Side-chain swaps in a nanobody against YlbF

The surface that this nanobody covered was mostly helical, with methionines, leucines and aromatic rings set among glutamines and other polar residues. It belonged to the cell fate regulator YlbF of Eubacterium pyruvativorans, a protein of the YheA/YmcA/DUF963 family.

Target sequence: MNVYEEAHNLKRAIEESEEYRQFHEMQKVIDQDPGTAKMVQEFQQLQMKMQAKQMMGEGPDQEMMQQLQQLSAVLMTNPQTTQYLQNAMRFTLMMSDVVKIIGETVDIGNLMKI

Starting nanobody: QVQLVESGGGLAKPGGSLRLSCVATGTILMFINMGWYRQAPGKDRELVAEIKIDRSTDYADSVKGRFTISRDDAKNAVYLQMSDLKSEDTAVYYCNIEEHFIFNIGGSGYDYWGQGTRVTVSS

Residues are numbered sequentially along each chain, not by an antibody scheme. Every structure and outcome described here was predicted by computation, and none was tested in the laboratory. Each variant was compared with the baseline, the best design up to that point.

1. F103V altered the binder's CDR3, where Phe103 lay against target Phe23, Gln44 and Ala88 and its backbone hydrogen-bonded to target Thr92. Against the target, the swap made for a worse predicted binder. No reliable bound structure emerged. Valine, short and branched next to the backbone, may have fitted this site poorly.

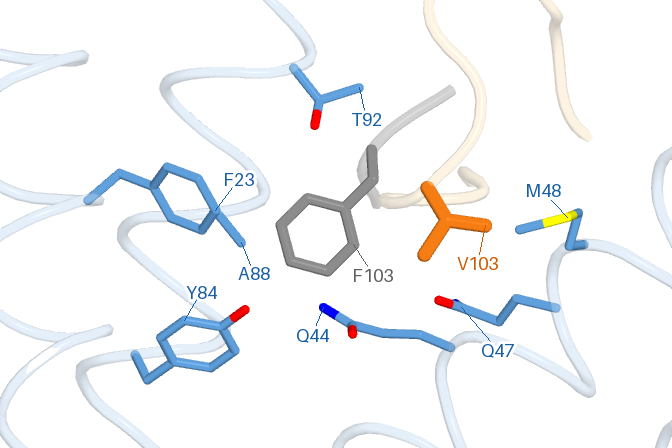
F103V near target Phe23, Gln44 and Ala88, with the old side chain in gray, the new one in orange and target residues in blue. Dashes in these pictures mark polar contacts in a single prediction; only those that persist from model to model count as bonds in the text.

2. I102L+F103D changed the same phenylalanine and its neighbor Ile102, which touched target Leu85, Ala88 and Met89 and made a backbone hydrogen bond to target Gln47. With this pair, predicted binding came out weaker than for the baseline. The complex could not be modelled with confidence. Burying a charge among nonpolar groups is costly, which made aspartate the likelier cause, although the swaps were not separated.

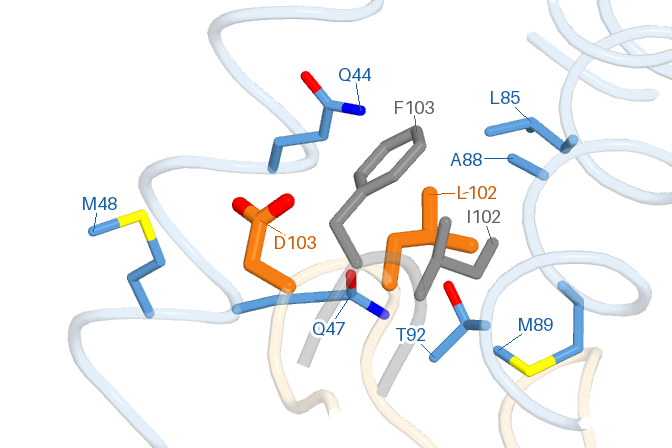
I102L+F103D with target Gln44, Gln47, Leu85, Ala88 and Met89.

3. H100F replaced a CDR3 histidine that rested on target Met89. The H100F form was predicted to grip the target more tightly, and became the baseline. Phe100 reached target Leu93 as well as Met89, suggesting that a nonpolar ring suited this greasy patch better than a polar one. Among the accompanying changes, binder Ile53 also met Met89, and binder Ile102 traded target Ala88 for Phe43.

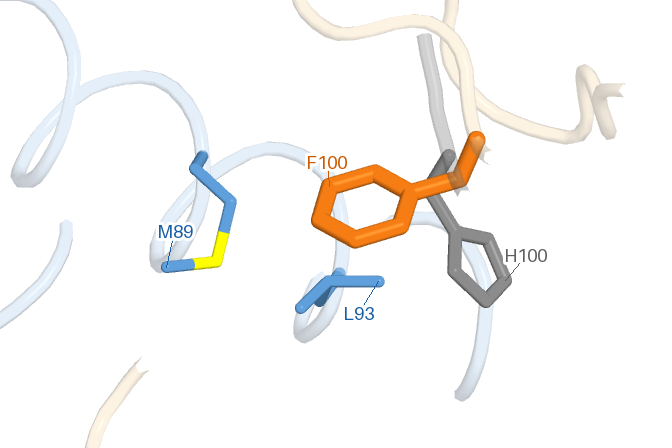
H100F beside target Met89 and Leu93.

4. I53V+E99Q+F103L involved CDR2 Ile53, on target Met89; CDR3 Glu99, which grazed target Met65; and Phe103, then in a pocket lined by target Phe23, Phe43, Gln44, Tyr84, Leu85 and Ala88. Applied to the baseline, the set favored binding in the model, and all three swaps were carried forward. Val53 added target Leu93, while Gln99 remained peripheral. Leu103 kept only Phe23, Ala88 and the backbone bond to target Thr92. Binder Lys52 gained a salt bridge to target Asp97, though binder Gly106 lost its backbone bond to target Ser96. Better CDR2 seating may have helped, but no single swap could be credited.

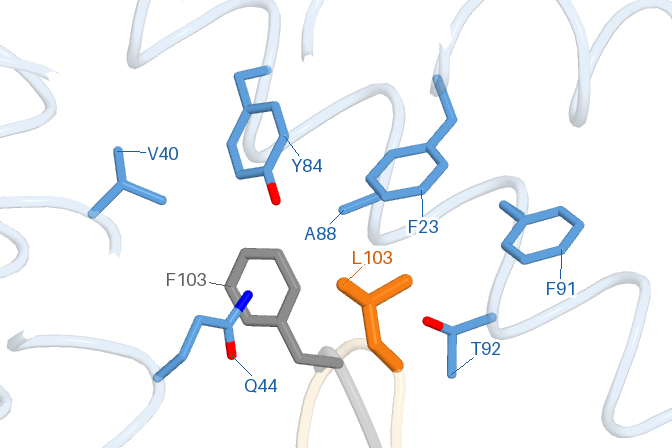
F103L among target Phe23, Gln44, Tyr84, Ala88 and Thr92.

5. L29F+I105V changed CDR1 Leu29, which touched target Leu68, and CDR3 Ile105, which touched target Thr92 and Met95. The pair made for an essentially unchanged binder in the prediction and was not kept. Phe29 spread across target Phe43, Met65, Leu68, Gln69 and Ser72, but Val105 retained only Met95, and binder Tyr110 lost a hydrogen bond to the backbone of target Gln54. Gains and losses may have cancelled.

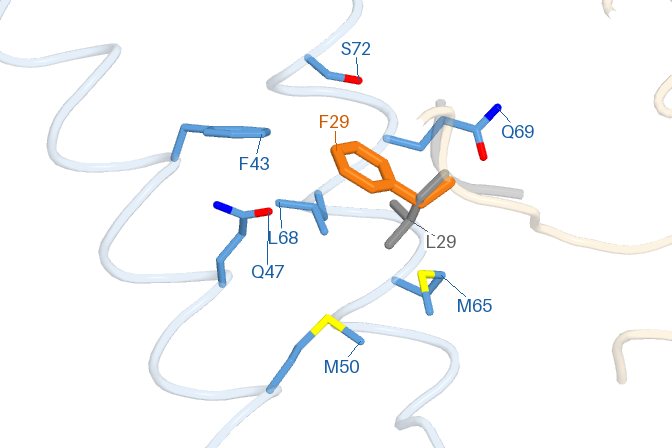
L29F with target Phe43, Met65, Leu68, Gln69 and Ser72.

6. M30L+F101S replaced CDR1 Met30, which met target Met76, and CDR3 Phe101, which covered target Gln47, Met50 and Gln51. Computed binding came out far weaker than for the baseline, with no dependable placement of the nanobody. Serine could hardly have covered the same stretch of helix as a ring, though the leucine may have shared the blame.

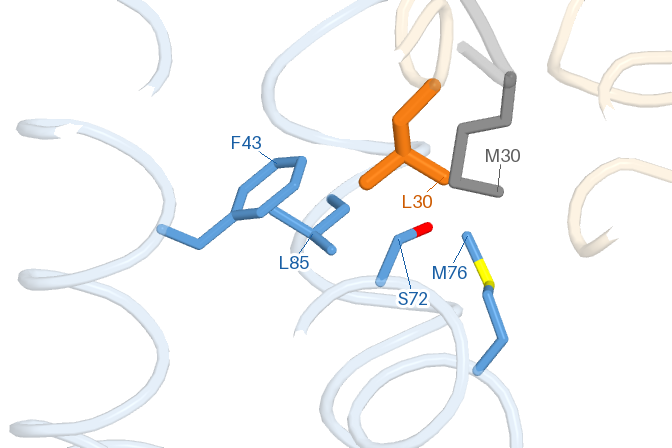
M30L near target Phe43, Ser72, Met76 and Leu85.

7. V53W+D54M enlarged two CDR2 residues: Val53, on target Met89 and Leu93, and Asp54, also on Leu93. This form was expected to grip the target less tightly. Trp53 extended to target Gln86 and Arg90, while Met54 only brushed Arg90. Binder Gly106 regained its backbone bond, but the salt bridge from binder Lys52 to target Asp97 disappeared, as did a contact each for binder Phe100 and Phe101. The extra bulk probably displaced useful neighbors.

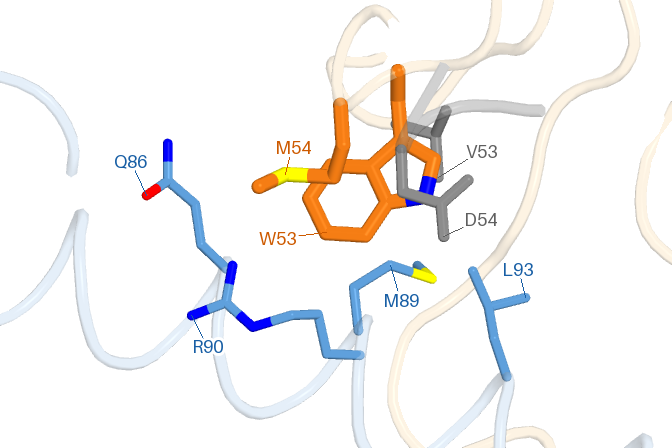
V53W+D54M with target Gln86, Met89, Arg90 and Leu93.

8. I102Y+L103D+I105Q changed three aliphatic CDR3 residues. Ile102 touched target Ala88, Leu103 touched target Phe23 and Ala88, and Ile105 touched target Thr92 and Met95. The combination strongly disfavored predicted binding and yielded no trustworthy complex. Putting polar or charged groups on a largely nonpolar surface was a plausible cause, although the individual costs remained unknown.

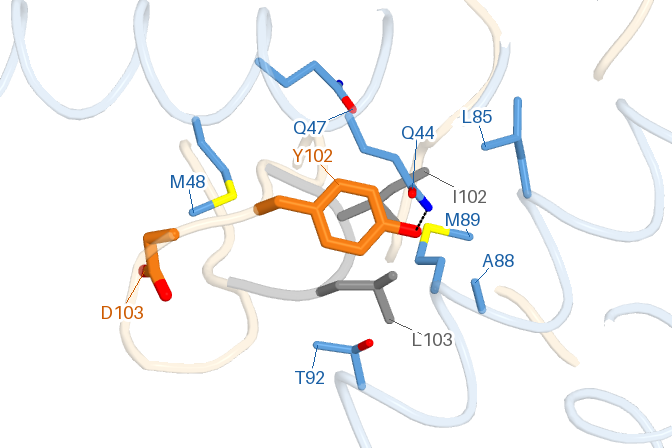
I102Y+L103D with target Gln44, Gln47, Leu85, Ala88 and Thr92.

9. D54V+F100Y+I102T altered Asp54, beside target Leu93; Phe100, on target Thr92 and Leu93; and Ile102, on target Ala88. Together they made for a much worse binder in the model, which settled on no convincing arrangement. The hydroxyls at positions 100 and 102 may have been buried without partners, but an effect of the valine could not be excluded.

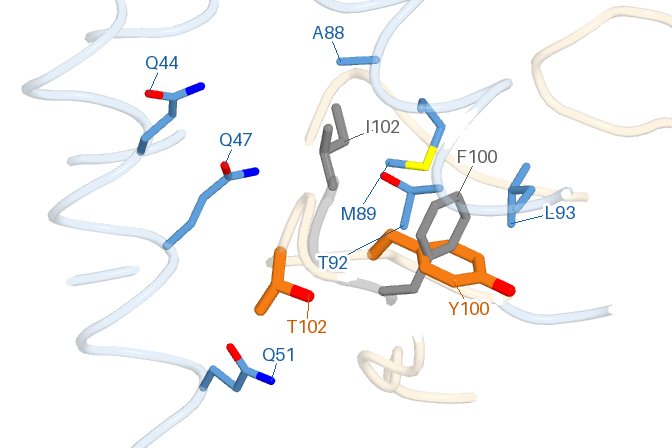
I102T+F100Y with target Gln47, Ala88, Met89, Thr92 and Leu93.

10. K52N+I105M replaced Lys52, the salt-bridge partner of target Asp97, and Ile105, which lay on target Thr92 and Met95. Predicted binding came out far below that of the baseline, and the bound structure was too uncertain to interpret. Short, neutral asparagine could not have formed the salt bridge, a likely cost to which the more flexible methionine may have added.

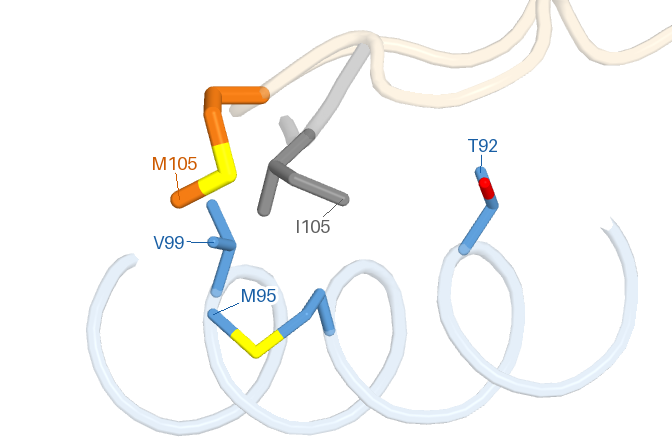
I105M near target Thr92, Met95 and Val99.

11. F31I+L103Y changed CDR1 Phe31, which contacted target Phe43 and Met89, and Leu103, against target Phe23 and Ala88. This form was modelled as gripping the target far less tightly. The nanobody shifted, leaving Ile31 hardly in contact with Met89. Tyr103 moved to target Gln44 and Met48, hydrogen-bonding to Gln44 but losing the backbone bond to target Thr92. Two nonpolar anchors seemed to have been given up at once.

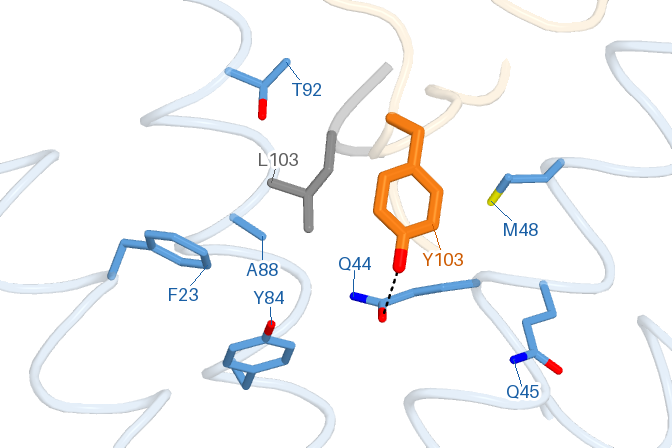
L103Y with target Phe23, Gln44, Met48, Ala88 and Thr92.

12. G26S+L29Y altered CDR1 at Gly26, which had no lasting contact with the target, and Leu29, which touched target Leu68. Applied to the baseline, the pair favored computed binding and was adopted. Ser26 made no stable contact either. Tyr29 kept Leu68, added target Phe43 and hydrogen-bonded to target Gln47, while binder Met30 gained a backbone bond to target Gln69. Phenylalanine had not made the Gln47 bond in variant 5, so the hydroxyl may have mattered, though neither ring was tried alone.

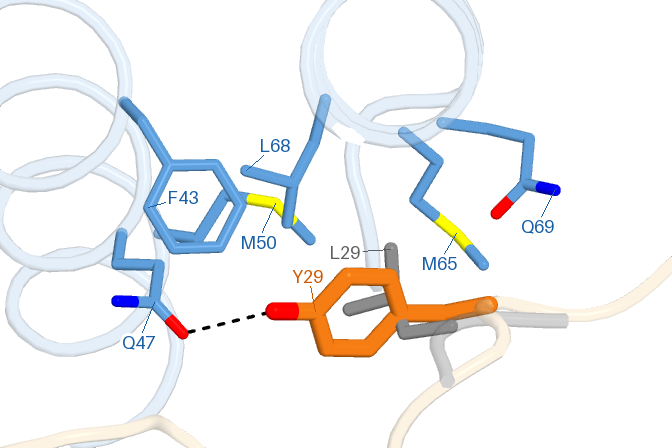
L29Y with target Phe43, Gln47 and Leu68.

13. L103G removed the side chain that lay against target Phe23 and Ala88. The swap made for a worse predicted binder. Gly103 preserved the backbone bond to target Thr92 but left the pocket empty, and binder Met30 and Phe31 lost their hold on target Gln69, Ser72 and Phe43. The leucine apparently helped to seat CDR1 as well as its own loop.

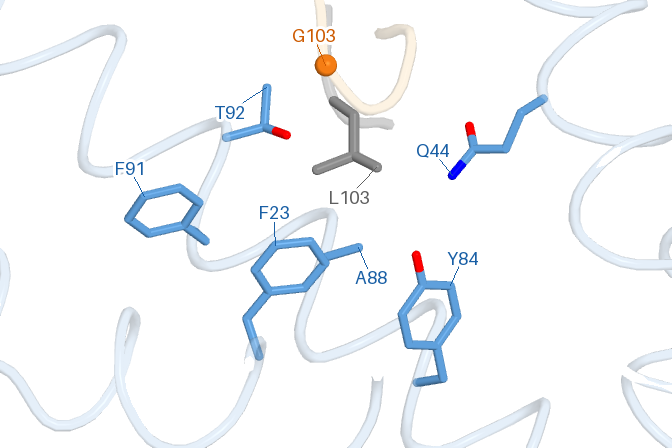
L103G with target Phe23, Tyr84, Ala88 and Thr92.

14. F101S+Y110F+Y112G changed three CDR3 aromatics. Phe101 covered target Gln47, Met50 and Gln51, and Tyr112 skimmed target Pro60 and Met65. Tyr110 lay along target Met50, Gln54, Gly59 and Pro60, hydrogen-bonding to the backbone of target Gln54, Glu58 and Gly59. Expected binding came out much weaker than for the baseline, with no credible complex. F101S had also featured in the large drop of variant 6, which cast suspicion on it, but losing the hydroxyl of Tyr110 could have been costly too.

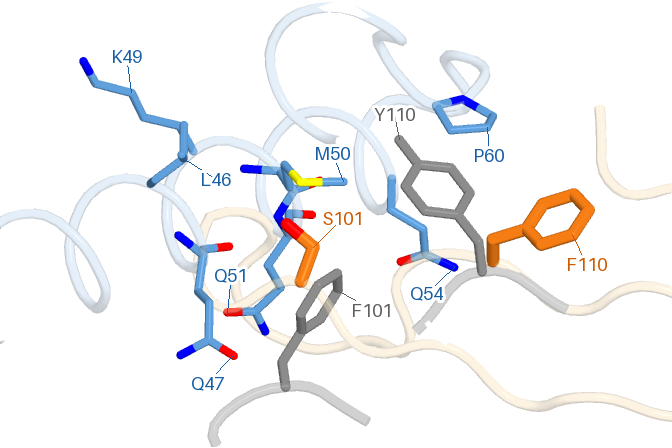
Y110F+F101S, laid onto the earlier design's pose, with target Gln47, Met50, Gln51, Gln54 and Pro60.

15. K52R+D58N changed CDR2 at Lys52, by then only loosely touching target Leu93 and Asp97, and Asp58, which had no persistent target contact. This form was predicted to grip the target more tightly, and became the baseline. Arg52 lay against Leu93 and formed a salt bridge with Asp97, while Asn58 stayed clear. Arginine's reach and broad charged group offered the likeliest explanation, although removing the binder's negative charge at position 58 may have contributed.

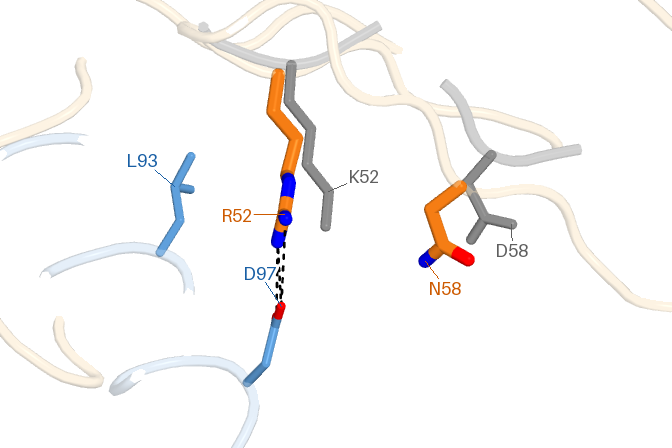
K52R+D58N with target Leu93 and Asp97.

16. L103V shortened the leucine that touched target Phe23 and Ala88 and bonded through its backbone to target Thr92. The swap strongly disfavored binding in the model. Val103 lost all of these partners and moved to target Gln44 and Met48, while binder Phe100 left target Leu93 and binder Ile102 left target Met89. Since glycine had cost less, size alone was no explanation. Branching next to the backbone probably disturbed the loop, in keeping with variant 1.

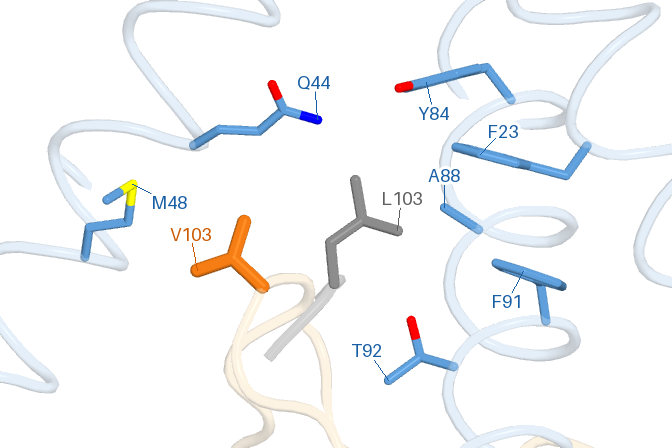
L103V with target Phe23, Gln44, Met48, Ala88 and Thr92.

17. R52I+L103W+I105L replaced Arg52, paired with target Asp97; Leu103, against target Phe23 and Ala88; and Ile105, on target Met95. The set made for a worse computed binder. Trp103 filled the pocket extensively and hydrogen-bonded to target Tyr84, and Leu105 added target Val99 and a backbone bond to target Ser96. Ile52, however, lost the salt bridge and scarcely reached target Leu93. That loss may have outweighed the added contacts, leaving tryptophan's own merit unresolved.

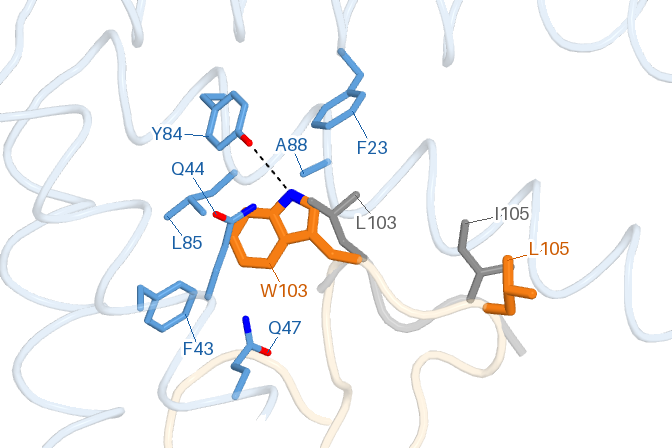
L103W+I105L with target Phe23, Phe43, Gln44, Tyr84 and Ala88.

18. N104I+Y112H altered CDR3 at Asn104, which hydrogen-bonded to target Gln51, and Tyr112, which skimmed target Pro60 and Met65. Predicted binding came out weaker than for the baseline. Ile104 touched target Gln47, Met48 and Gln51 but could not make the side-chain bond, and His112 remained marginal. Binder Tyr110 also lost its bonds to the backbone of target Gln54 and Glu58. The added nonpolar contact apparently did not repay these polar losses.

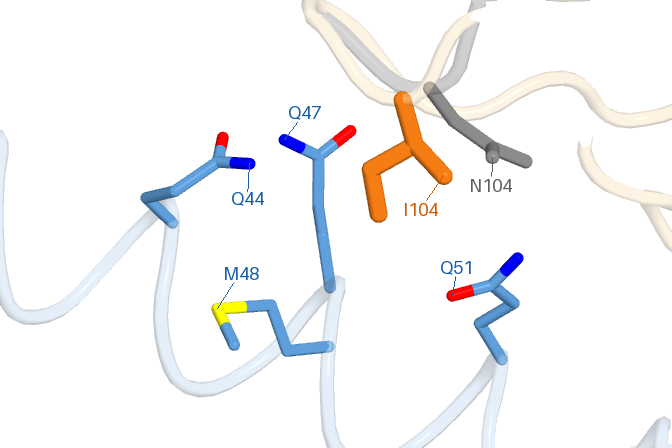
N104I with target Gln47, Met48 and Gln51.

19. Q99F+F100I changed Gln99, which grazed target Met50 and Met65, and Phe100, which spanned target Met89, Thr92 and Leu93. This form was expected to grip the target less tightly. Phe99 found no steady partner, and Ile100 kept only Met89. As with the original histidine, failure to reach Leu93 was a plausible weakness.

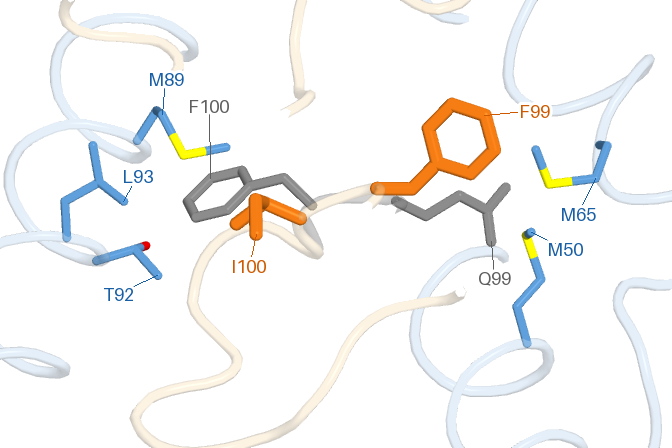
F100I+Q99F with target Met50, Met65, Met89, Thr92 and Leu93.

The best design overall was variant 15, carrying G26S+L29Y+K52R+I53V+D58N+E99Q+H100F+F103L. It was predicted to bind far better than the starting nanobody, with moderate confidence in the modelled interface.

Final nanobody: QVQLVESGGGLAKPGGSLRLSCVATSTIYMFINMGWYRQAPGKDRELVAEIRVDRSTNYADSVKGRFTISRDDAKNAVYLQMSDLKSEDTAVYYCNIEQFFILNIGGSGYDYWGQGTRVTVSS

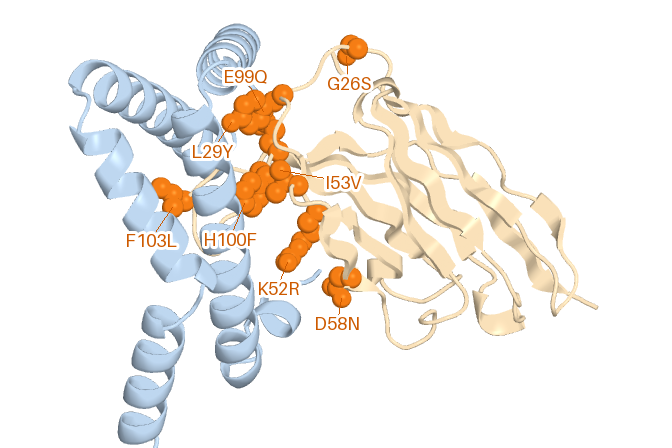
The whole final complex, with the target in pale blue, the binder in pale orange and the side chains that differ from the start as orange spheres.

The predictions favored a nonpolar core over target Phe23, Phe43, Ala88, Met89 and Leu93. On the binder, this meant phenylalanine at position 100 and leucine at 103, with its backbone bonded to target Thr92, supported by Phe31, a compact Val53 and Ile102. Binder Phe101 covered the helix around target Met50, and Ile105 met target Met95. Around this core, the favored polar partners were binder Arg52 for target Asp97, Tyr29 for target Gln47, Asn104 for target Gln51, and Tyr110 for the target backbone at Gln54, Glu58 and Gly59.

The clearest choices to avoid were valine and glycine at binder position 103, each disfavored as a lone swap. On the weaker evidence of combined swaps, the predictions also disfavored charged or polar side chains in the core, bulky residues at 53 and 54, serine at 101 and loss of the positive charge at 52. Extra contacts did not improve predicted binding when an existing salt bridge or hydrogen bonds were lost along the way.